The target is a DUF7683 domain-containing protein from Vibrionaceae.

Target sequence: MKVVVEAFDKESELLVFEIEIEKLHLDKIKQIAGLTEDDMNFLLSGAGGFDLSADQVKEIEMATSKAIYRLDCDFQLGTGA

Starting minibinder sequence: SEEEKRAIQRPIFEAYAAERGVSEEMTEKLWQMFLQHLKDNPQISVPEPEQVENFVDYLIAAVEAQ

Predicted complex (target, then binder):
């Protein structure tokens, strides 16, 4: 199970792409997304994801040095296989 | 809409709970817990069918921990 940022097209609501978050970044991602320890347990259970604001996605880009943000997408922090 | 999302999620939730051997009565209790959890945590999204199934397991674990 890996932590990902998932991008969903605003119009179709379909998943367009996802970006894996390396384990070394998880503490920073927790801070950016404002997650408690209970929230992290929920996330890692695979039961759902957390909606991310545009500003939070941009902070994640800075922390991970990855290009993620797109105007035509909504984002959530989730898990994948 | 929220109503449309719940209508899609409910049959998945019920089918998986049945697969897990959960009674119909307990399944209804778990469904109400699911709705309450989402109401209490508006930042959470459960867009995928697999996530709905994992949520059933999450709620079972929460009940068993009590």
């Amino acid at each position: 199970m890996k932590v990902v940022v998932e991008a969903f097209d605003k119009e179709s609501e379909l998943l367009v792409f996802e970006i894996e978050i390396e384990k070394l970044h998880l503490d920073k991602i927790k801070q950016i997304a404002g997650l408690t320890e209970d929230d992290m347990n929920f996330l890692l259970s695979g039961a759902g994801g957390f909606d991310l604001s545009a500003d939070q996605v941009k902070e994640i880009e800075m922390a991970t040095s990855k290009a993620i943000y797109r105007l035509d997408c909504d984002f959530q922090l989730g898990t994948g296989a | 809409s929220e109503e449309e999302k719940r209508a899609i999620q409910r049959p998945i939730f019920e089918a998986y709970a049945a697969e897990r051997g959960v009674s119909e009565e307990m399944t209804e209790k778990l469904w109400q817990m699911f709705l309450q959890h989402l109401k209490d945590n508006p930042q959470i999204s459960v867009p995928e069918p697999e996530q709905v199934e994992n949520f059933v397991d999450y709620l079972i674990a929460a009940v068993e921990a009590q």

Every structure and binding effect described here is predicted by computation, not measured.

## Candidate 1

Q: Y58, on the binder's third helix, rests against target F42. Is the target predicted to be bound less tightly after Y58M?

A: Yes, less tightly, so the starting design remains the reference. The complex cannot be modelled reliably, but flexible methionine may cover F42 less well than an aromatic ring.

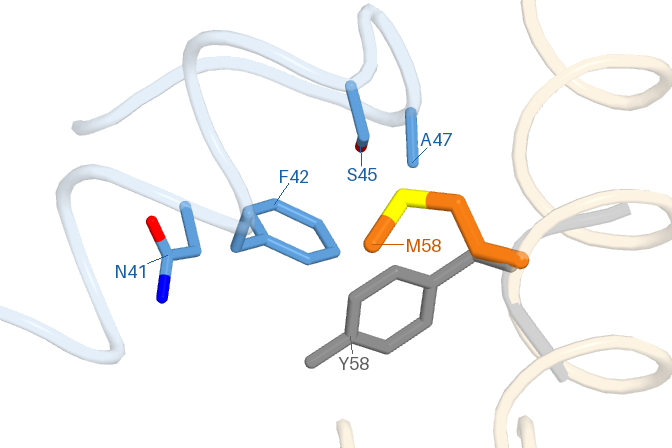
Y58M overlaid on the reference pose, with the old side chain gray, the new one orange, and target N41, F42, S45 and A47 blue. In every panel, a dashed line is a polar contact in that particular model; the text follows the consensus of the predictions, so the two can differ.

## Candidate 2

Q: Binder H37, on helix 2, grazes target F42. Binder N54, on helix 3, lies against target G46 and A47 and hydrogen-bonds to G46's backbone. Is predicted binding worse or better with H37L/N54S?

A: Much worse, and no dependable arrangement emerges. Serine may be too short to reach G46, though either replacement could be responsible.

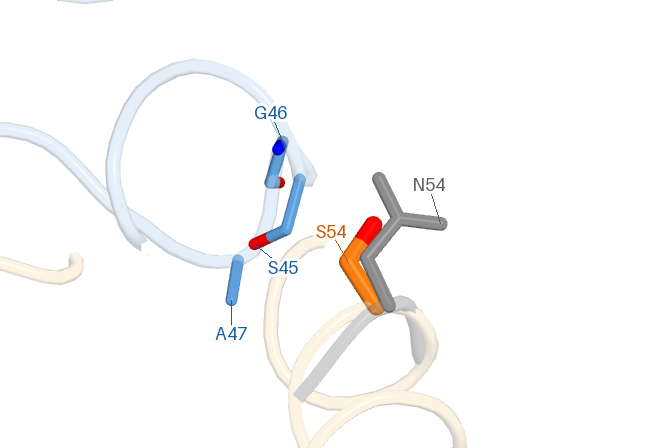
N54S overlaid on the reference pose, beside target S45, G46 and A47.

## Candidate 3

Q: Binder loop residue Q43 touches target F50 and pairs backbones with target D51, while binder N54 holds target G46 and A47. Up, down, or flat: modelled binding after Q43E/N54T?

A: Sharply down, with the binder's placement uncertain. Glutamate could be repelled by D51, and threonine could miss the hydrogen bond to G46.

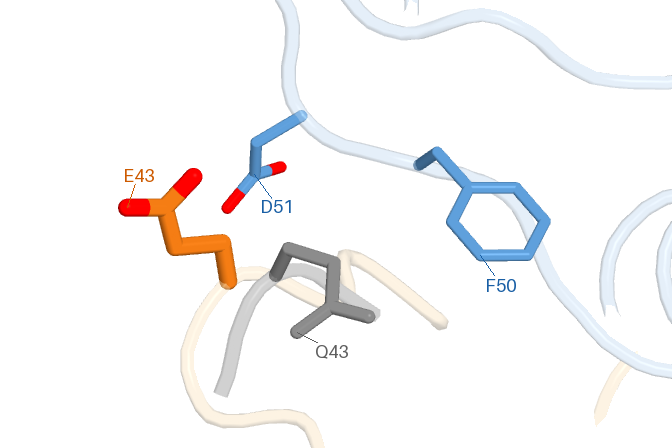
Q43E overlaid on the reference pose, near target F50 and D51.

## Candidate 4

Q: Binder F55, on helix 3, nestles against target F42 and A47. Does the F55W variant lose predicted affinity?

A: Yes, it does. Its contacts are unresolved, but tryptophan may be too bulky for this spot.

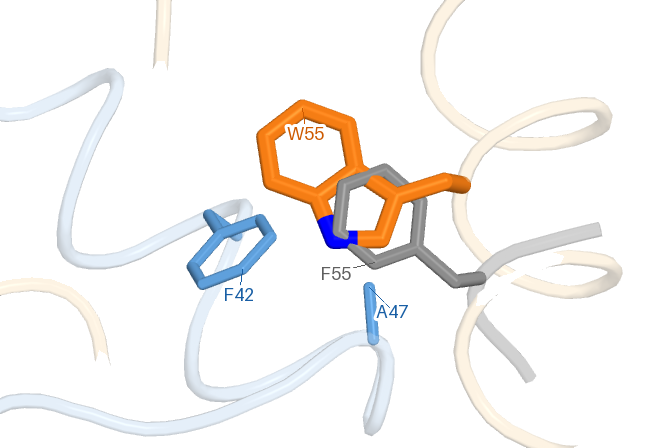
F55W beside target F42 and A47.

## Candidate 5

Q: Binder loop residue S45 pairs backbones with target G49 and hydrogen-bonds to target D51. Should we expect looser binding after S45H?

A: Yes, the prediction is looser binding, without a trustworthy structure. A rigid ring perhaps fits poorly where serine's small hydroxyl sits.

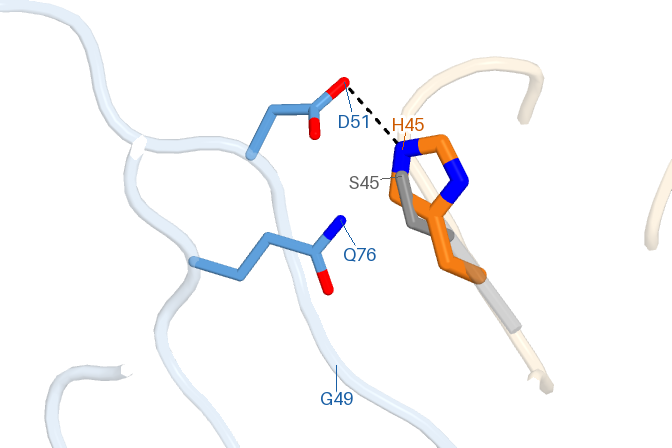
S45H with target G49, D51 and Q76.

## Candidate 6

Q: Binder Q43 leans on target F50 and shares a backbone hydrogen bond with target D51. Is computed binding worse or better with Q43R?

A: Better, and this candidate becomes the reference. R43 gives up F50, keeps the backbone pairing, and adds hydrogen bonds to the backbone of target A33 and D51. Arginine's length and multiple donors probably let it reach carbonyl oxygens that glutamine misses.

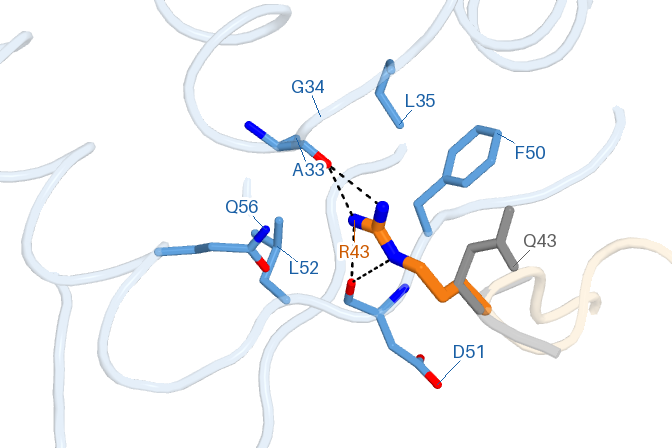
Q43R among target A33, G34, L35, F50 and D51.

## Candidate 7

Q: In the binder's loop, P42 brushes target D51, and I44 sits against target F42 and F50. Up, down, or flat: predicted binding after P42Y/I44Y?

A: Far down, and the model settles on no clear complex. Removing proline may loosen the loop, or tyrosine may crowd the target's phenylalanines.

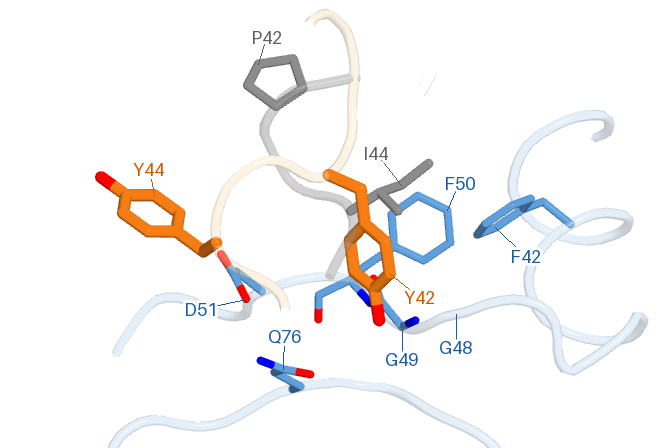
P42Y/I44Y overlaid on the reference pose, near target F42, F50 and D51.

## Candidate 8

Q: Binder loop residue E48 makes no lasting contact with the target. Does the E48R variant lose computed affinity?

A: Yes, so it is set aside. R48 only skims target E6 and Q76. Binder S45 gains a hydrogen bond to target G49's backbone and binder Y58 reaches target A47, but R43's side chain lets go of target D51's backbone. That loss may outweigh the gains.

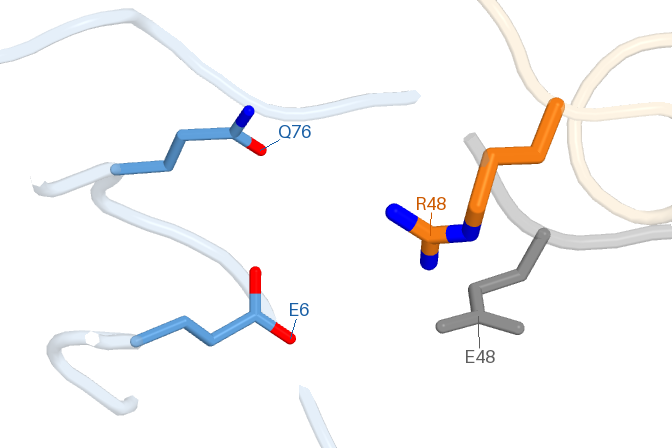
E48R near target E6 and Q76.

## Candidate 9

Q: In the reference, binder S45 pairs backbones with target G49 and hydrogen-bonds to target Q76, while binder E48 has no stable partner. Is the target predicted to be held less tightly after S45K/E48R?

A: No, more tightly, and both replacements join R43 in the reference. K45 keeps the backbone pairing, lies along target D51 and Q76, and forms a salt bridge with D51. R48 forms a salt bridge with target E6 and hydrogen-bonds to target T79's backbone. Since E48R alone is unfavorable, K45 makes the difference, perhaps by seating the loop so that both positive charges meet acidic partners.

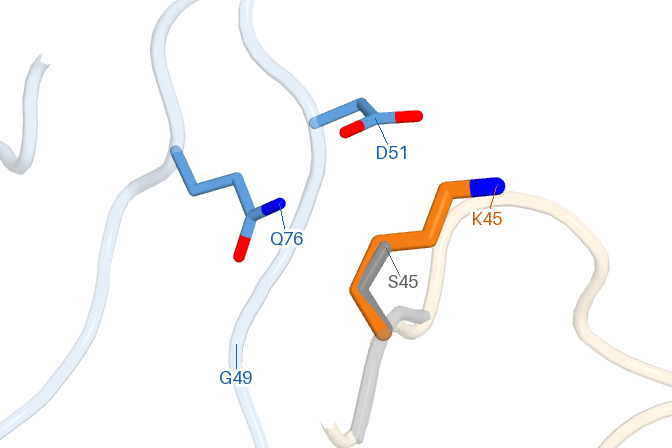
S45K with target G49, D51 and Q76.

## Candidate 10

Q: Binder I44 contacts target F42 and F50, binder Q51 on helix 3 covers target A47 and G48, and binder Y58 meets F42. Is modelled binding worse or better with I44M/Q51S/Y58V?

A: Far worse, with no reliable docking. Reshaping one side chain and shortening two probably erodes the packing, though their effects cannot be separated.

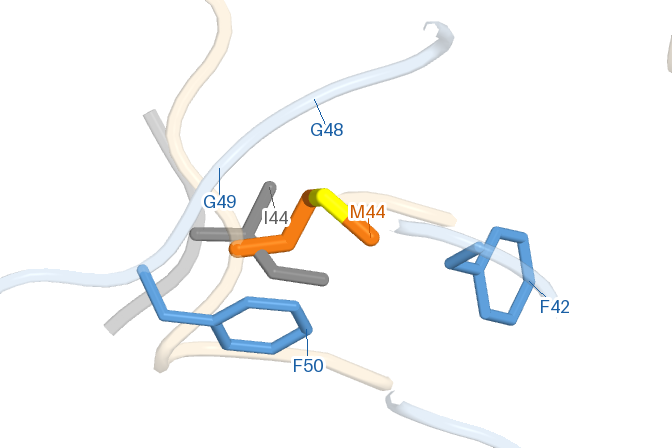
I44M beside target F42, G48, G49 and F50.

## Candidate 11

Q: Binder R43 grips the target backbone at A33 and D51, while binder K45 and R48 pair with target D51 and E6, respectively. Up, down, or flat: expected binding after R43N/K45S/R48Q?

A: Steeply down. The backbone pairings survive and binder S45 hydrogen-bonds to target Q76, but N43 lacks arginine's extra bonds and Q48 finds no steady partner. Losing these bonds and both salt bridges is the likely cause.

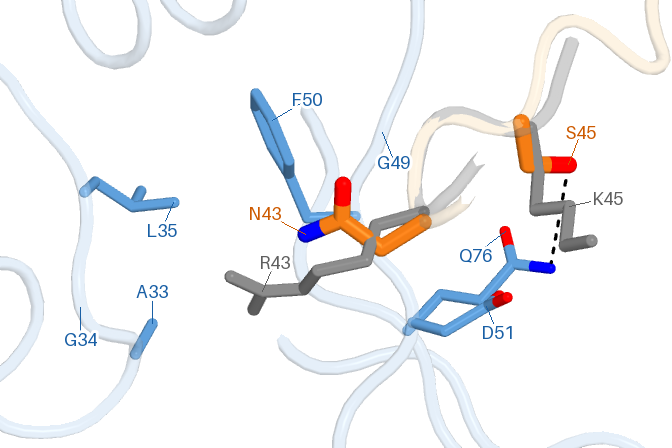
R43N/K45S near target A33, G49, D51 and Q76.

## Candidate 12

Q: Binder D40, on helix 2, has no regular target contact, while binder R43 bonds to target A33 and D51, and binder K45 bridges to D51. Does D40N/R43N/K45S cost predicted affinity?

A: Yes, a great deal. N40 stays unengaged, N43 keeps only its backbone pairing, and binder S45 bonds to target G49 and Q76. Retaining R48 apparently cannot make up for the lost interactions around D51.

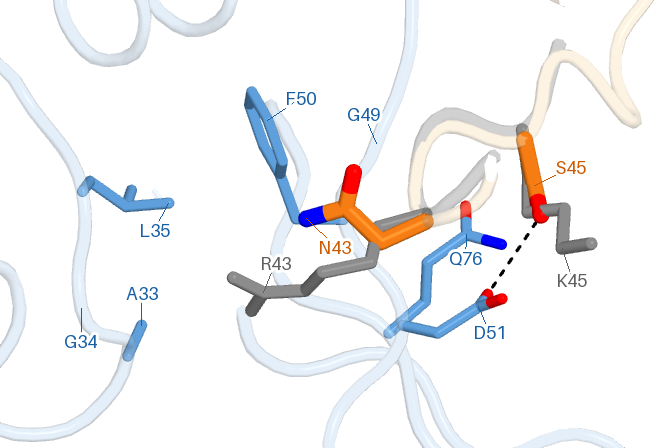
R43N/K45S with target A33, G49, F50, D51 and Q76.

## Candidate 13

Q: Binder R43 and K45 converge on target D51, and binder R48 engages target E6 and T79. Is binding expected to loosen after R43Y/K45R/R48E?

A: Yes, greatly, and the bound arrangement is uncertain. Position 45 stays positive, but tyrosine probably cannot reproduce arginine's hydrogen bonds, and glutamate may repel E6.

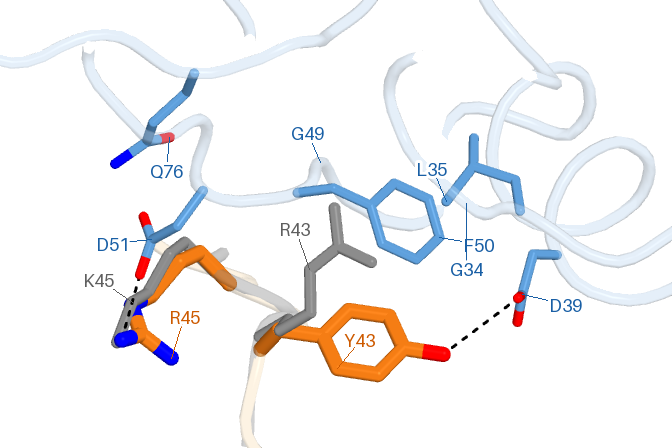
R43Y/K45R near target G34, D39, G49, D51 and Q76.

## Candidate 14

Q: Binder R20, on helix 1, has no persistent target contact. Binder R48 engages target E6 and T79, and binder Q51 rests on target A47 and G48. Is predicted binding worse or better with R20K/R48T/Q51E?

A: Much worse. K20 stays unengaged and E51 preserves the packing, but T48 loses both partners and binder K45 loses its salt bridge to target D51. A more negative binder face probably suits this acidic surface poorly.

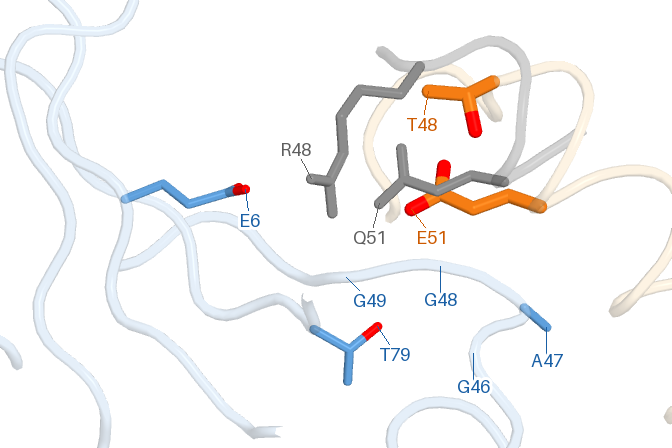
R48T/Q51E with target E6, A47, G48 and T79.

## Candidate 15

Q: Binder F55 presses against target F42 and A47. Up, down, or flat: computed binding after F55V?

A: Far down. V55 reaches only A47, and binder Q51 slips off target G48. New contacts, from binder N41 to target D39 and binder Y58 to target N41, do not compensate. With tryptophan also unfavorable, phenylalanine seems well sized for this space.

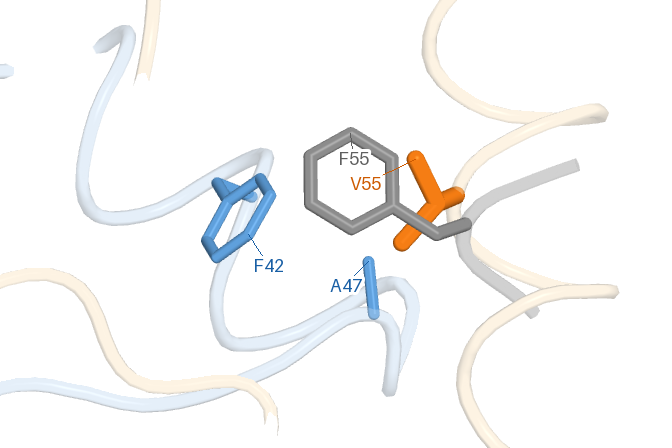
F55V beside target F42 and A47.

## Candidate 16

Q: Binder Y16 (helix 1) and Q36 (helix 2) lack steady target contacts, and binder H37 just grazes target F42. Does the Y16R/Q36E/H37I variant lose predicted affinity?

A: No, predicted affinity rises, and this becomes the reference. None of the new residues touches the target consistently, and binder N54 loses its contact with target A47. The contacts do not explain the gain, and no single replacement can be credited.

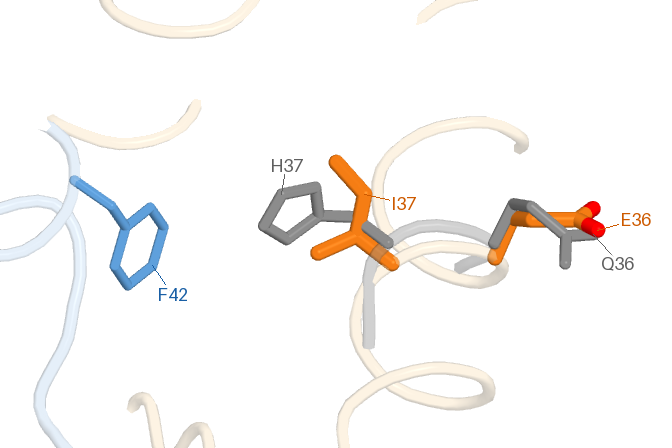
Q36E/H37I with target F42.

## Candidate 17

Q: Binder R43 bonds to the target backbone at A33 and D51, while binder K45 contacts target G49, D51 and Q76. Is the target predicted to be bound less tightly after R43N/K45A?

A: Yes, far less tightly. Both new residues keep their backbone pairings and touch target F50, while binder A45 and R48 contact target Q76. However, arginine's extra bonds at 43 and the D51 salt bridge vanish, binder Q51 leaves target A47 and G48, and binder F55 leaves A47. The loop's polar anchors may therefore also help position helix 3.

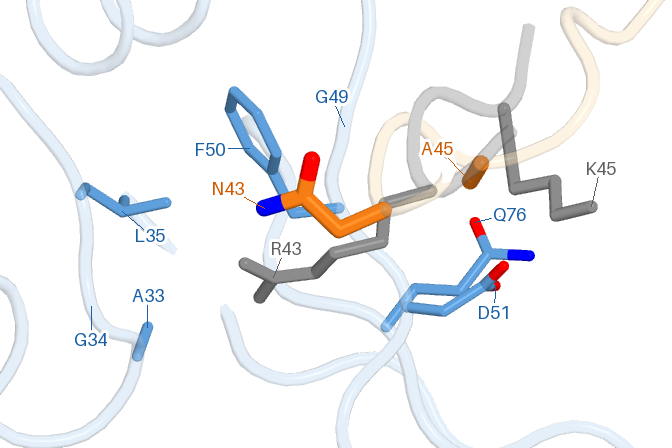
R43N/K45A near target A33, G49, F50, D51 and Q76.

## The resulting design

The best design is candidate 16, which carries Y16R/Q36E/H37I/Q43R/S45K/E48R. It is predicted to bind far better than the starting design, with a confidently modelled interface.

Final sequence: SEEEKRAIQRPIFEARAAERGVSEEMTEKLWQMFLEILKDNPRIKVPRPEQVENFVDYLIAAVEAQ

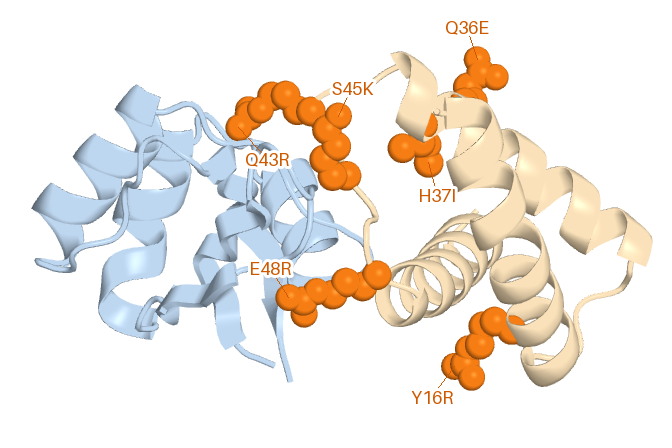
The final complex, with the target pale blue, the binder pale orange, and side chains that differ from the start as orange spheres.

## What this target wants

The predictions favor a positively charged binder loop that pairs backbones with target G49 and D51. Arginine suits position 43, donating hydrogen bonds to the target backbone at A33 and D51. Lysine at 45 forms a salt bridge with target D51. Arginine at 48, favorable only when introduced with that lysine, bridges to target E6 and E18 in the final model.

They also favor closely fitted packing: binder I44 on target F42 and F50, binder P47 on target F8, and the binder's aromatic F55 and Y58 on target F42 and A47. The binder's amides Q51 and N54 cover target G46 to G48, with N54 hydrogen-bonding to the backbone. Among these positions, only 55 and 58 are tested individually.

The predictions argue against enlarging or shrinking F55 and against removing Y58's ring. Judging from combined replacements, they also disfavor short neutral side chains in place of the loop's positive ones, and acidic residues at binder positions 43, 48 and 51.